The target is a DUF1617 family protein from Bacillaceae.

Target sequence: MKIAIENGKLVGCISVLEKLQIKGLKSIHRTRLANILIENLKRVSKEEEQLKKDHSKKDEKGEAIVIDGKYDVEDMDALKEDMDKFLKETVVIEGGDSPVFLKSVKQSLEESEVEWVGKESYDYAYLYEAFENSENPKEENK

Starting nanobody, numbered sequentially along the chain: QVQLQESGGGLVQAGGSLRLSCAASGNSSGFNYMGWYRQAPGKEREFVAAILRGGVKLYADSVKGRFTISRDNAKNTVYLQMNSLKPEDTAVYYCASFRRKYWGQGTQVTVSS

Modelled complex:
């Protein structure tokens, strides 16, 4: 089982996982997935920062100029275009030799008694669809 | 082939109630995740509520506490009970199979003041 999560969706997915009210082995499996997503979020944050620097005006030493704690972006539309593409790129999470933990997390999502509302509904739906896509990856009808 | 058929729309006074139904037919393996969206004239289509086969329910903030989604898995039918209706709920309501992006034709709900 493999799930793919867009860079821009990592925070929402982590939030959904943390809100699951589960115990024992199910909680260990949920925490394992959450930790994997957190490590990817750390990488994504660094790459996001680099992208902003690359689009920023440079000083005499070639370093990105910062004004009032913000990068002085040369072309905001160009940065937005790159950032949108970057945030839609995906990370792939594999169960490896033990697919049991991903199946356990999917079951916990399906059995959750949490009432998902507003933004949480969108985040829940996104994460659940990532599991559904993993089980039916190539047979999409548009 | 999947077909979605909405029913239950109509005209109702503010504070009133309506119950929408969405019957799904065709390949039932794609109906794990069904829901309701709505679109008022000149506005973008917005999420209202969804329900998984296992009973997990999702709601927009704007309808929480007033609308209740439910389903009958044996009939592949999803229901939206709409209470305490407001003029702002006026829209065409669409049933959708979120996984498959299938849409019904829509049913008009009009809430008069």

All structures and binding changes here come from computer modelling rather than measurement.

## Step 1: N32Y + L58F + Y59S

If N32Y + L58F + Y59S is made, binding is likely to be far poorer. In the starting design, the first template, N32 of CDR1 only grazes the target's E132. In CDR2, L58 rests against target residues W116, S121 and Y124, while Y59 touches E115 and hydrogen-bonds through its backbone to W116, G118 and S121. The variant has no reliable placement, and no single swap can yet be blamed.

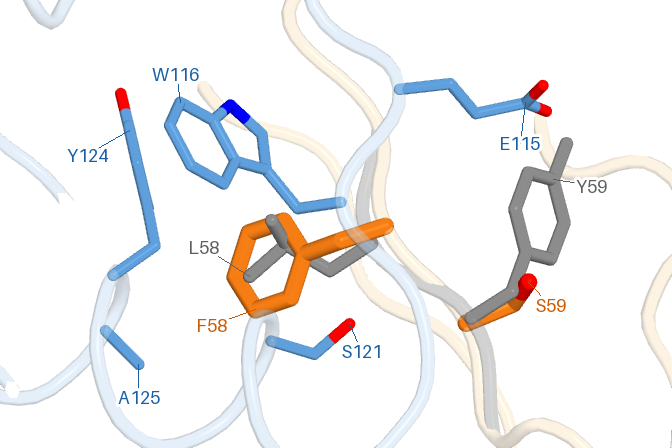
L58F + Y59S, laid onto the earlier pose near E115, W116, S121 and Y124, with old side chains gray, new ones orange and target residues blue. Only one of the repeated predictions is pictured each time, with dashes for its possible hydrogen bonds; the text goes by what most predictions agree on, which may be fewer bonds.

## Step 2: Y102F

Y102F is probably a neutral change. Neither ring at this CDR3 position makes lasting contact with the target, so the hydroxyl appears dispensable. The template keeps Y102.

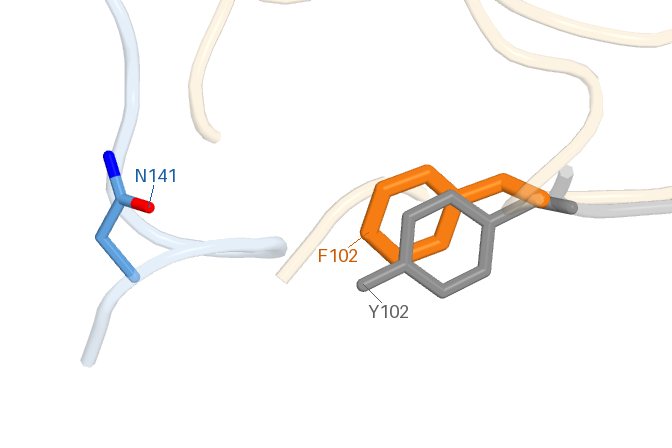
Y102F, with the target's N141.

## Step 3: G54K

With G54K, the binder is predicted to hold the target more tightly. Glycine at this CDR2 position offers no stable contact, whereas lysine lies against the target's E110 and forms a salt bridge with it. Pairing a positive charge with that carboxylate plausibly explains the gain. G54K enters the template.

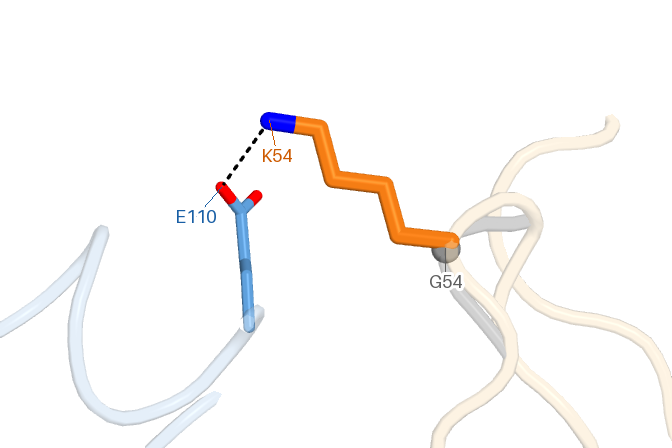
G54K, with the target's E110.

## Step 4: R99K

The R99K variant is thought to bind about as well as the template. In CDR3, R99 hydrogen-bonds to the target's N133 and the backbone of N136. Lysine keeps the N133 bond and trades the other for contact with E129, apparently an even exchange between long, basic side chains. R99 stays.

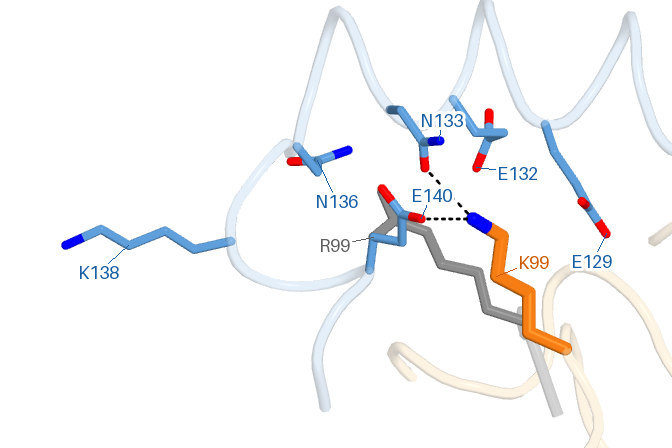
R99K, with target residues including E129, N133 and N136.

## Step 5: L58F

The complex bearing L58F is likely far looser than the template's. Leucine fits against the target's W116, S121 and Y124, but with phenylalanine the model finds no dependable pose. A rigid ring may be too bulky here, and this swap alone could account for step 1.

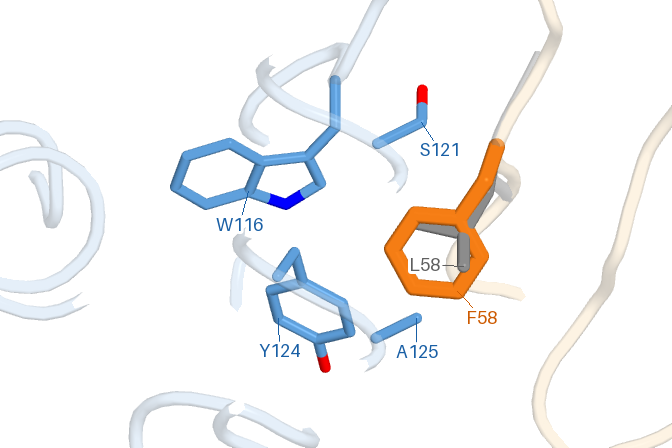
L58F, with the target's W116, S121, Y124 and A125.

## Step 6: Y59D

If Y59D is made, binding is expected to be much poorer. Aspartate retains tyrosine's backbone hydrogen bonds to the target's W116, G118 and S121, so the contacts do not explain the loss. The ring may support the binder's local shape, or a negative charge may be unwelcome near this acidic surface.

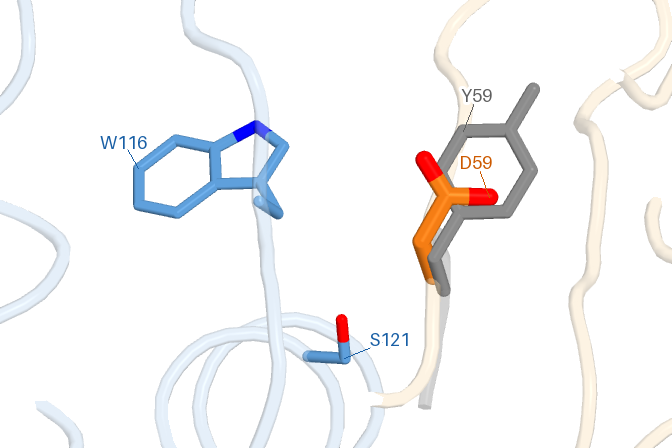
Y59D, with the target's W116 and S121.

## Step 7: L58V

L58V probably makes a far worse binder. Leucine's contacts with the target's W116, S121 and Y124 give way to an uncertain placement. Valine is shorter and branches next to the backbone, suggesting that excess bulk is not the only way to spoil this fit.

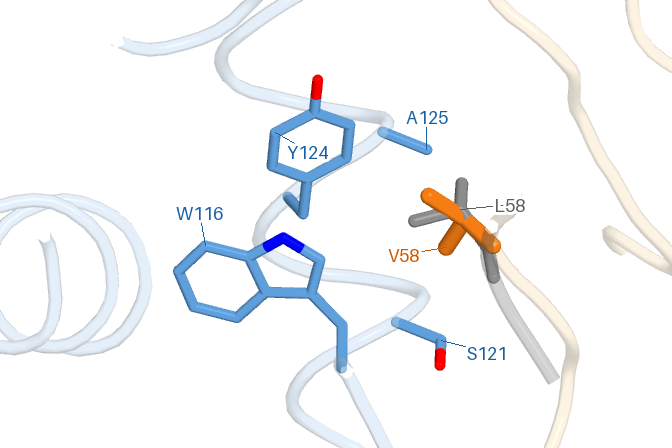
L58V, with the target's W116, S121, Y124 and A125.

## Step 8: L52E + L58F + Y59F

With L52E + L58F + Y59F, the binder is predicted to hold far more loosely. The template's L52, in CDR2, leans on the target's Y128 while positions 58 and 59 engage the region around W116. No trustworthy pose remains. Since L58F does this alone, little can be learned about its companions.

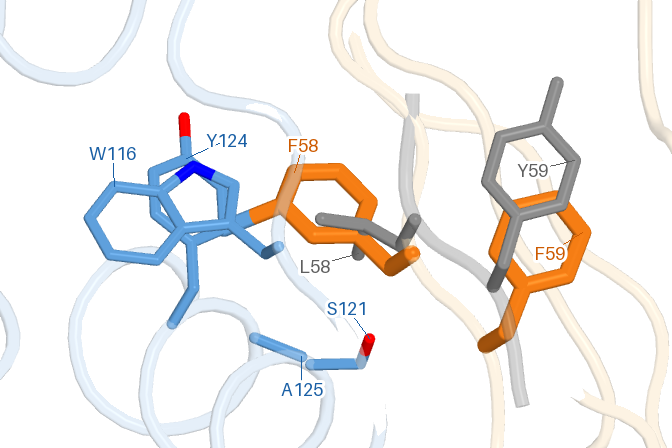
L58F + Y59F, with the target's W116, S121, Y124 and A125.

## Step 9: F31L

The F31L variant is thought to bind much as the template does. Neither side chain at this CDR1 position engages the target consistently. The neighboring N32 gains packing against the target's Y128 without evident benefit, and F31 stays.

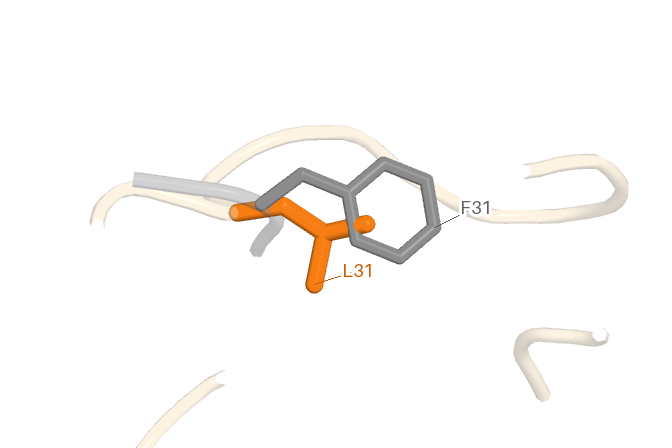
F31L, with no target residue close enough to be drawn.

## Step 10: L52G

The complex bearing L52G is likely about as tight as the template's. Glycine gives up leucine's contact with the target's Y128. However, the binder's Y33 now touches and hydrogen-bonds to the target's Y124, and K54 gains a salt bridge to E111. These additions may offset the loss. The template keeps L52.

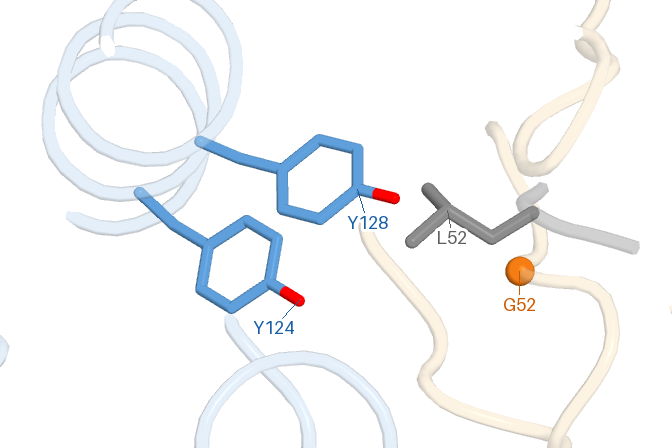
L52G, with the target's Y124 and Y128.

## Step 11: L58I

If L58I is made, binding is likely to be far poorer. Isoleucine matches leucine in size, yet the fit against the target's W116, S121 and Y124 is replaced by no convincing pose. Like valine, it branches at the first side-chain carbon, which suggests that shape matters beyond hydrophobicity.

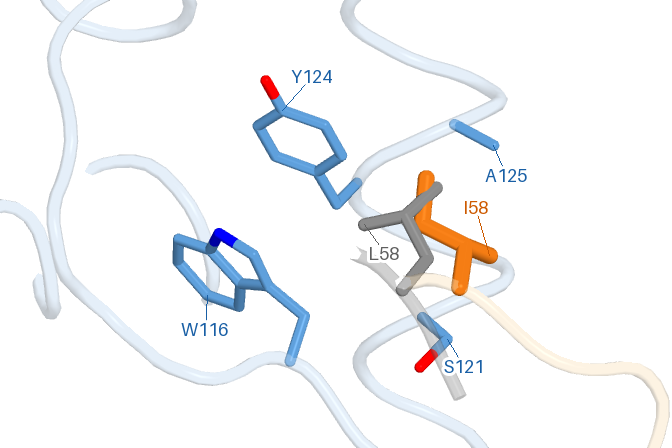
L58I, with the target's W116, S121, Y124 and A125.

## Step 12: Y33W + L52N + K54H

Y33W + L52N + K54H probably yields a much worse binder. In CDR1, W33 meets the target's Y124 and Y128 instead of A125. N52 loses Y128 and only brushes Y124, while H54 touches E110 without a salt bridge. Losing that charge pair fits the lesson of step 3, but any of the swaps may contribute.

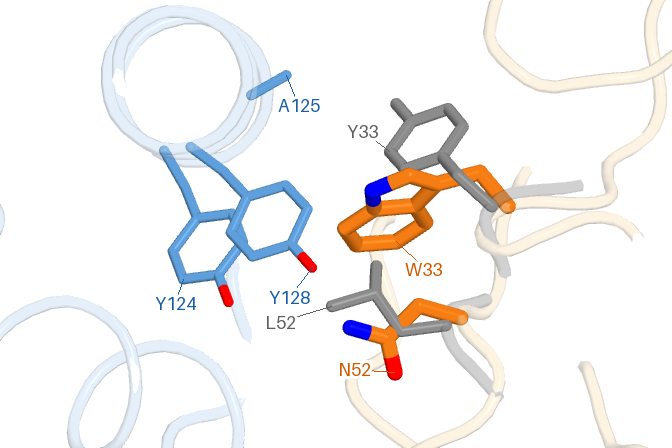
Y33W + L52N, with the target's Y124, A125 and Y128.

## Step 13: N32F + Y33Q + F98Y

With N32F + Y33Q + F98Y, binding is predicted to be far looser. F32 forfeits asparagine's hydrogen bond to the target's Y128. Q33 touches and hydrogen-bonds to Y128 but leaves A125, and in CDR3, Y98 skims E129 where phenylalanine lay against E132. The binder's R53 and R99 gain salt bridges to E132 and E129, respectively, which seemingly cannot make up for the combined losses.

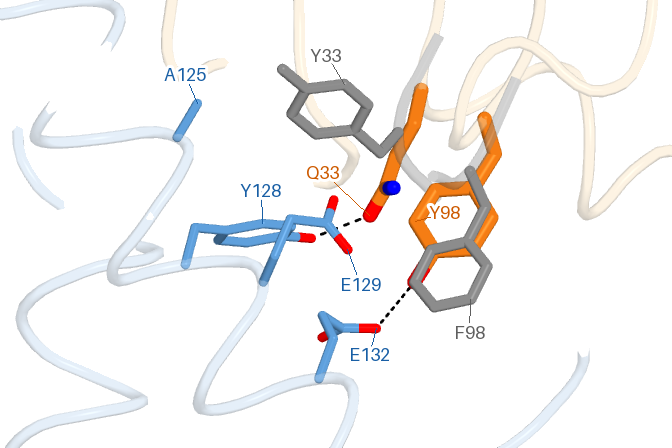
F98Y + Y33Q, with the target's A125, Y128, E129 and E132.

## Step 14: L52A + L58V + Y59M

The L52A + L58V + Y59M variant is thought to be far less able to bind. The template's contacts with the target's Y128 and the region around W116 yield to an unresolved pose. L58V suffices for that, leaving the other swaps unjudged.

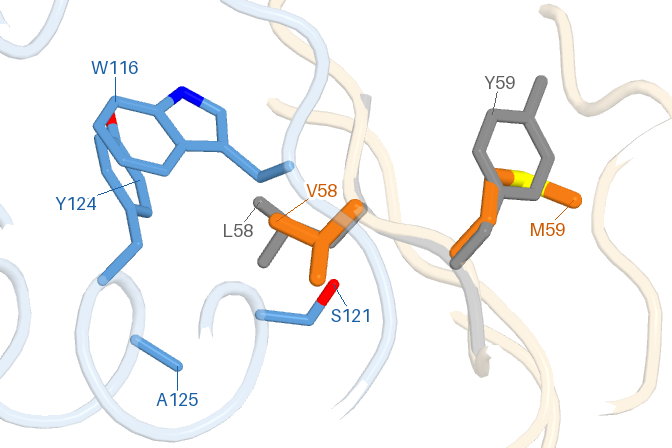
L58V + Y59M, laid onto the earlier pose near the target's W116, S121, Y124 and A125.

## Step 15: N32Y + L52G + L58Y

The complex bearing N32Y + L52G + L58Y is likely looser than the template's. The binder adopts a different pose. Its Y32 abandons the target's Y128 for D54, H55, E74 and A78, hydrogen-bonding to D54 and E74. G52 makes no lasting contact, and Y58 lies against the target's K57 and K58. A ring at binder position 58 may again disfavor the original site, though this step does not isolate it.

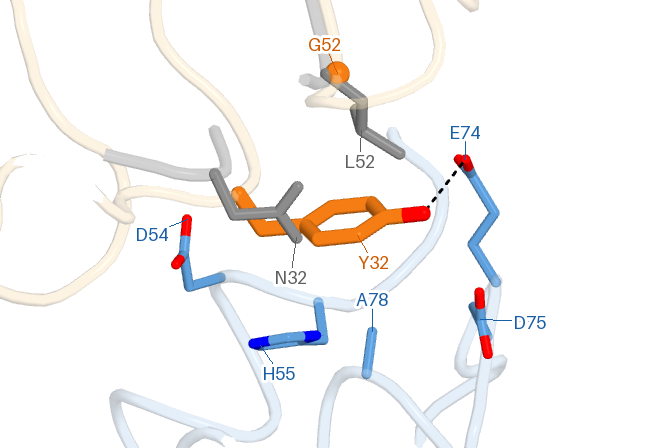
N32Y + L52G, with the old binder laid onto the new pose near the target's D54, H55, E74 and A78.

## Step 16: L52I + L58M + F98K

If L52I + L58M + F98K is made, binding is likely to be better. I52 keeps the target's Y128 and also reaches E110. M58 preserves the contacts with W116, S121 and Y124 and adds A125, perhaps because an unbranched, flexible chain can follow this surface. K98 gives up phenylalanine's contact with E132 and finds no steady partner. The swaps enter the template together, and none can claim the gain alone.

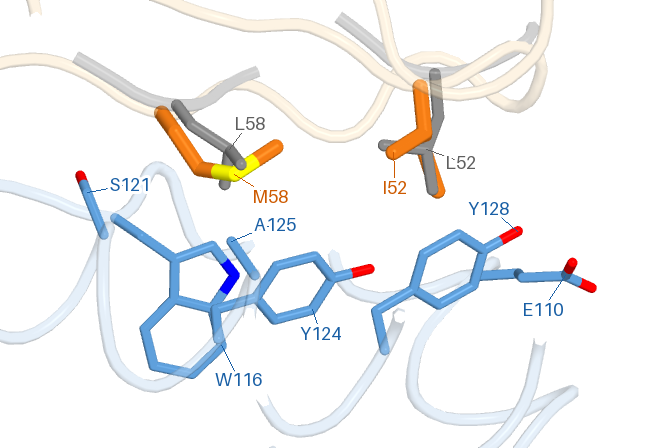
L58M + L52I, with the target's E110, W116, S121, Y124, A125 and Y128.

## What the target asks of a binder

The best design carries L52I + G54K + L58M + F98K. It has a confidently modelled interface and is predicted to bind far better than the starting nanobody.

Final sequence: QVQLQESGGGLVQAGGSLRLSCAASGNSSGFNYMGWYRQAPGKEREFVAAIIRKGVKMYADSVKGRFTISRDNAKNTVYLQMNSLKPEDTAVYYCASKRRKYWGQGTQVTVSS

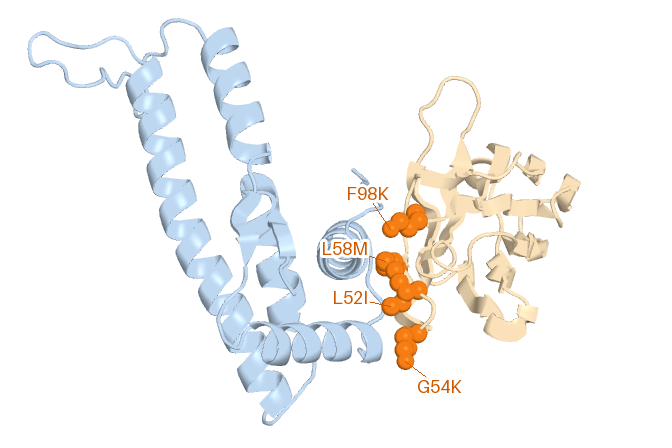
The final complex, with the target pale blue, the binder pale orange and the side chains of L52I + G54K + L58M + F98K as orange spheres.

The predictions favor an interface centered on CDR2. Binder position 58 suits leucine or, in the final combination, methionine against the target's W116, S121 and Y124. Position 59 is best left as tyrosine, its backbone joining that of K57 in pairing with the target loop around W116. Position 54 favors lysine beside E110, although the final model shows contact there without the earlier salt bridge. Position 52 is more forgiving, with isoleucine reaching E110 and Y128 and even glycine tolerated.

Around this core, the binder's N32 hydrogen-bonds to Y128 and E132, Y33 covers A125, V56 meets E110 and Y124, and framework F47 meets S121 and Y122. Basic side chains complement the acidic surroundings, with K64 paired to E115 and R99 to E129. Conservative swaps at binder positions 31, 99 and 102 make little predicted difference.

The predictions argue against rings or branching next to the backbone at position 58, and against aspartate at 59. Less certainly, since the evidence comes from combined swaps, they discourage replacing N32, Y33 or K54.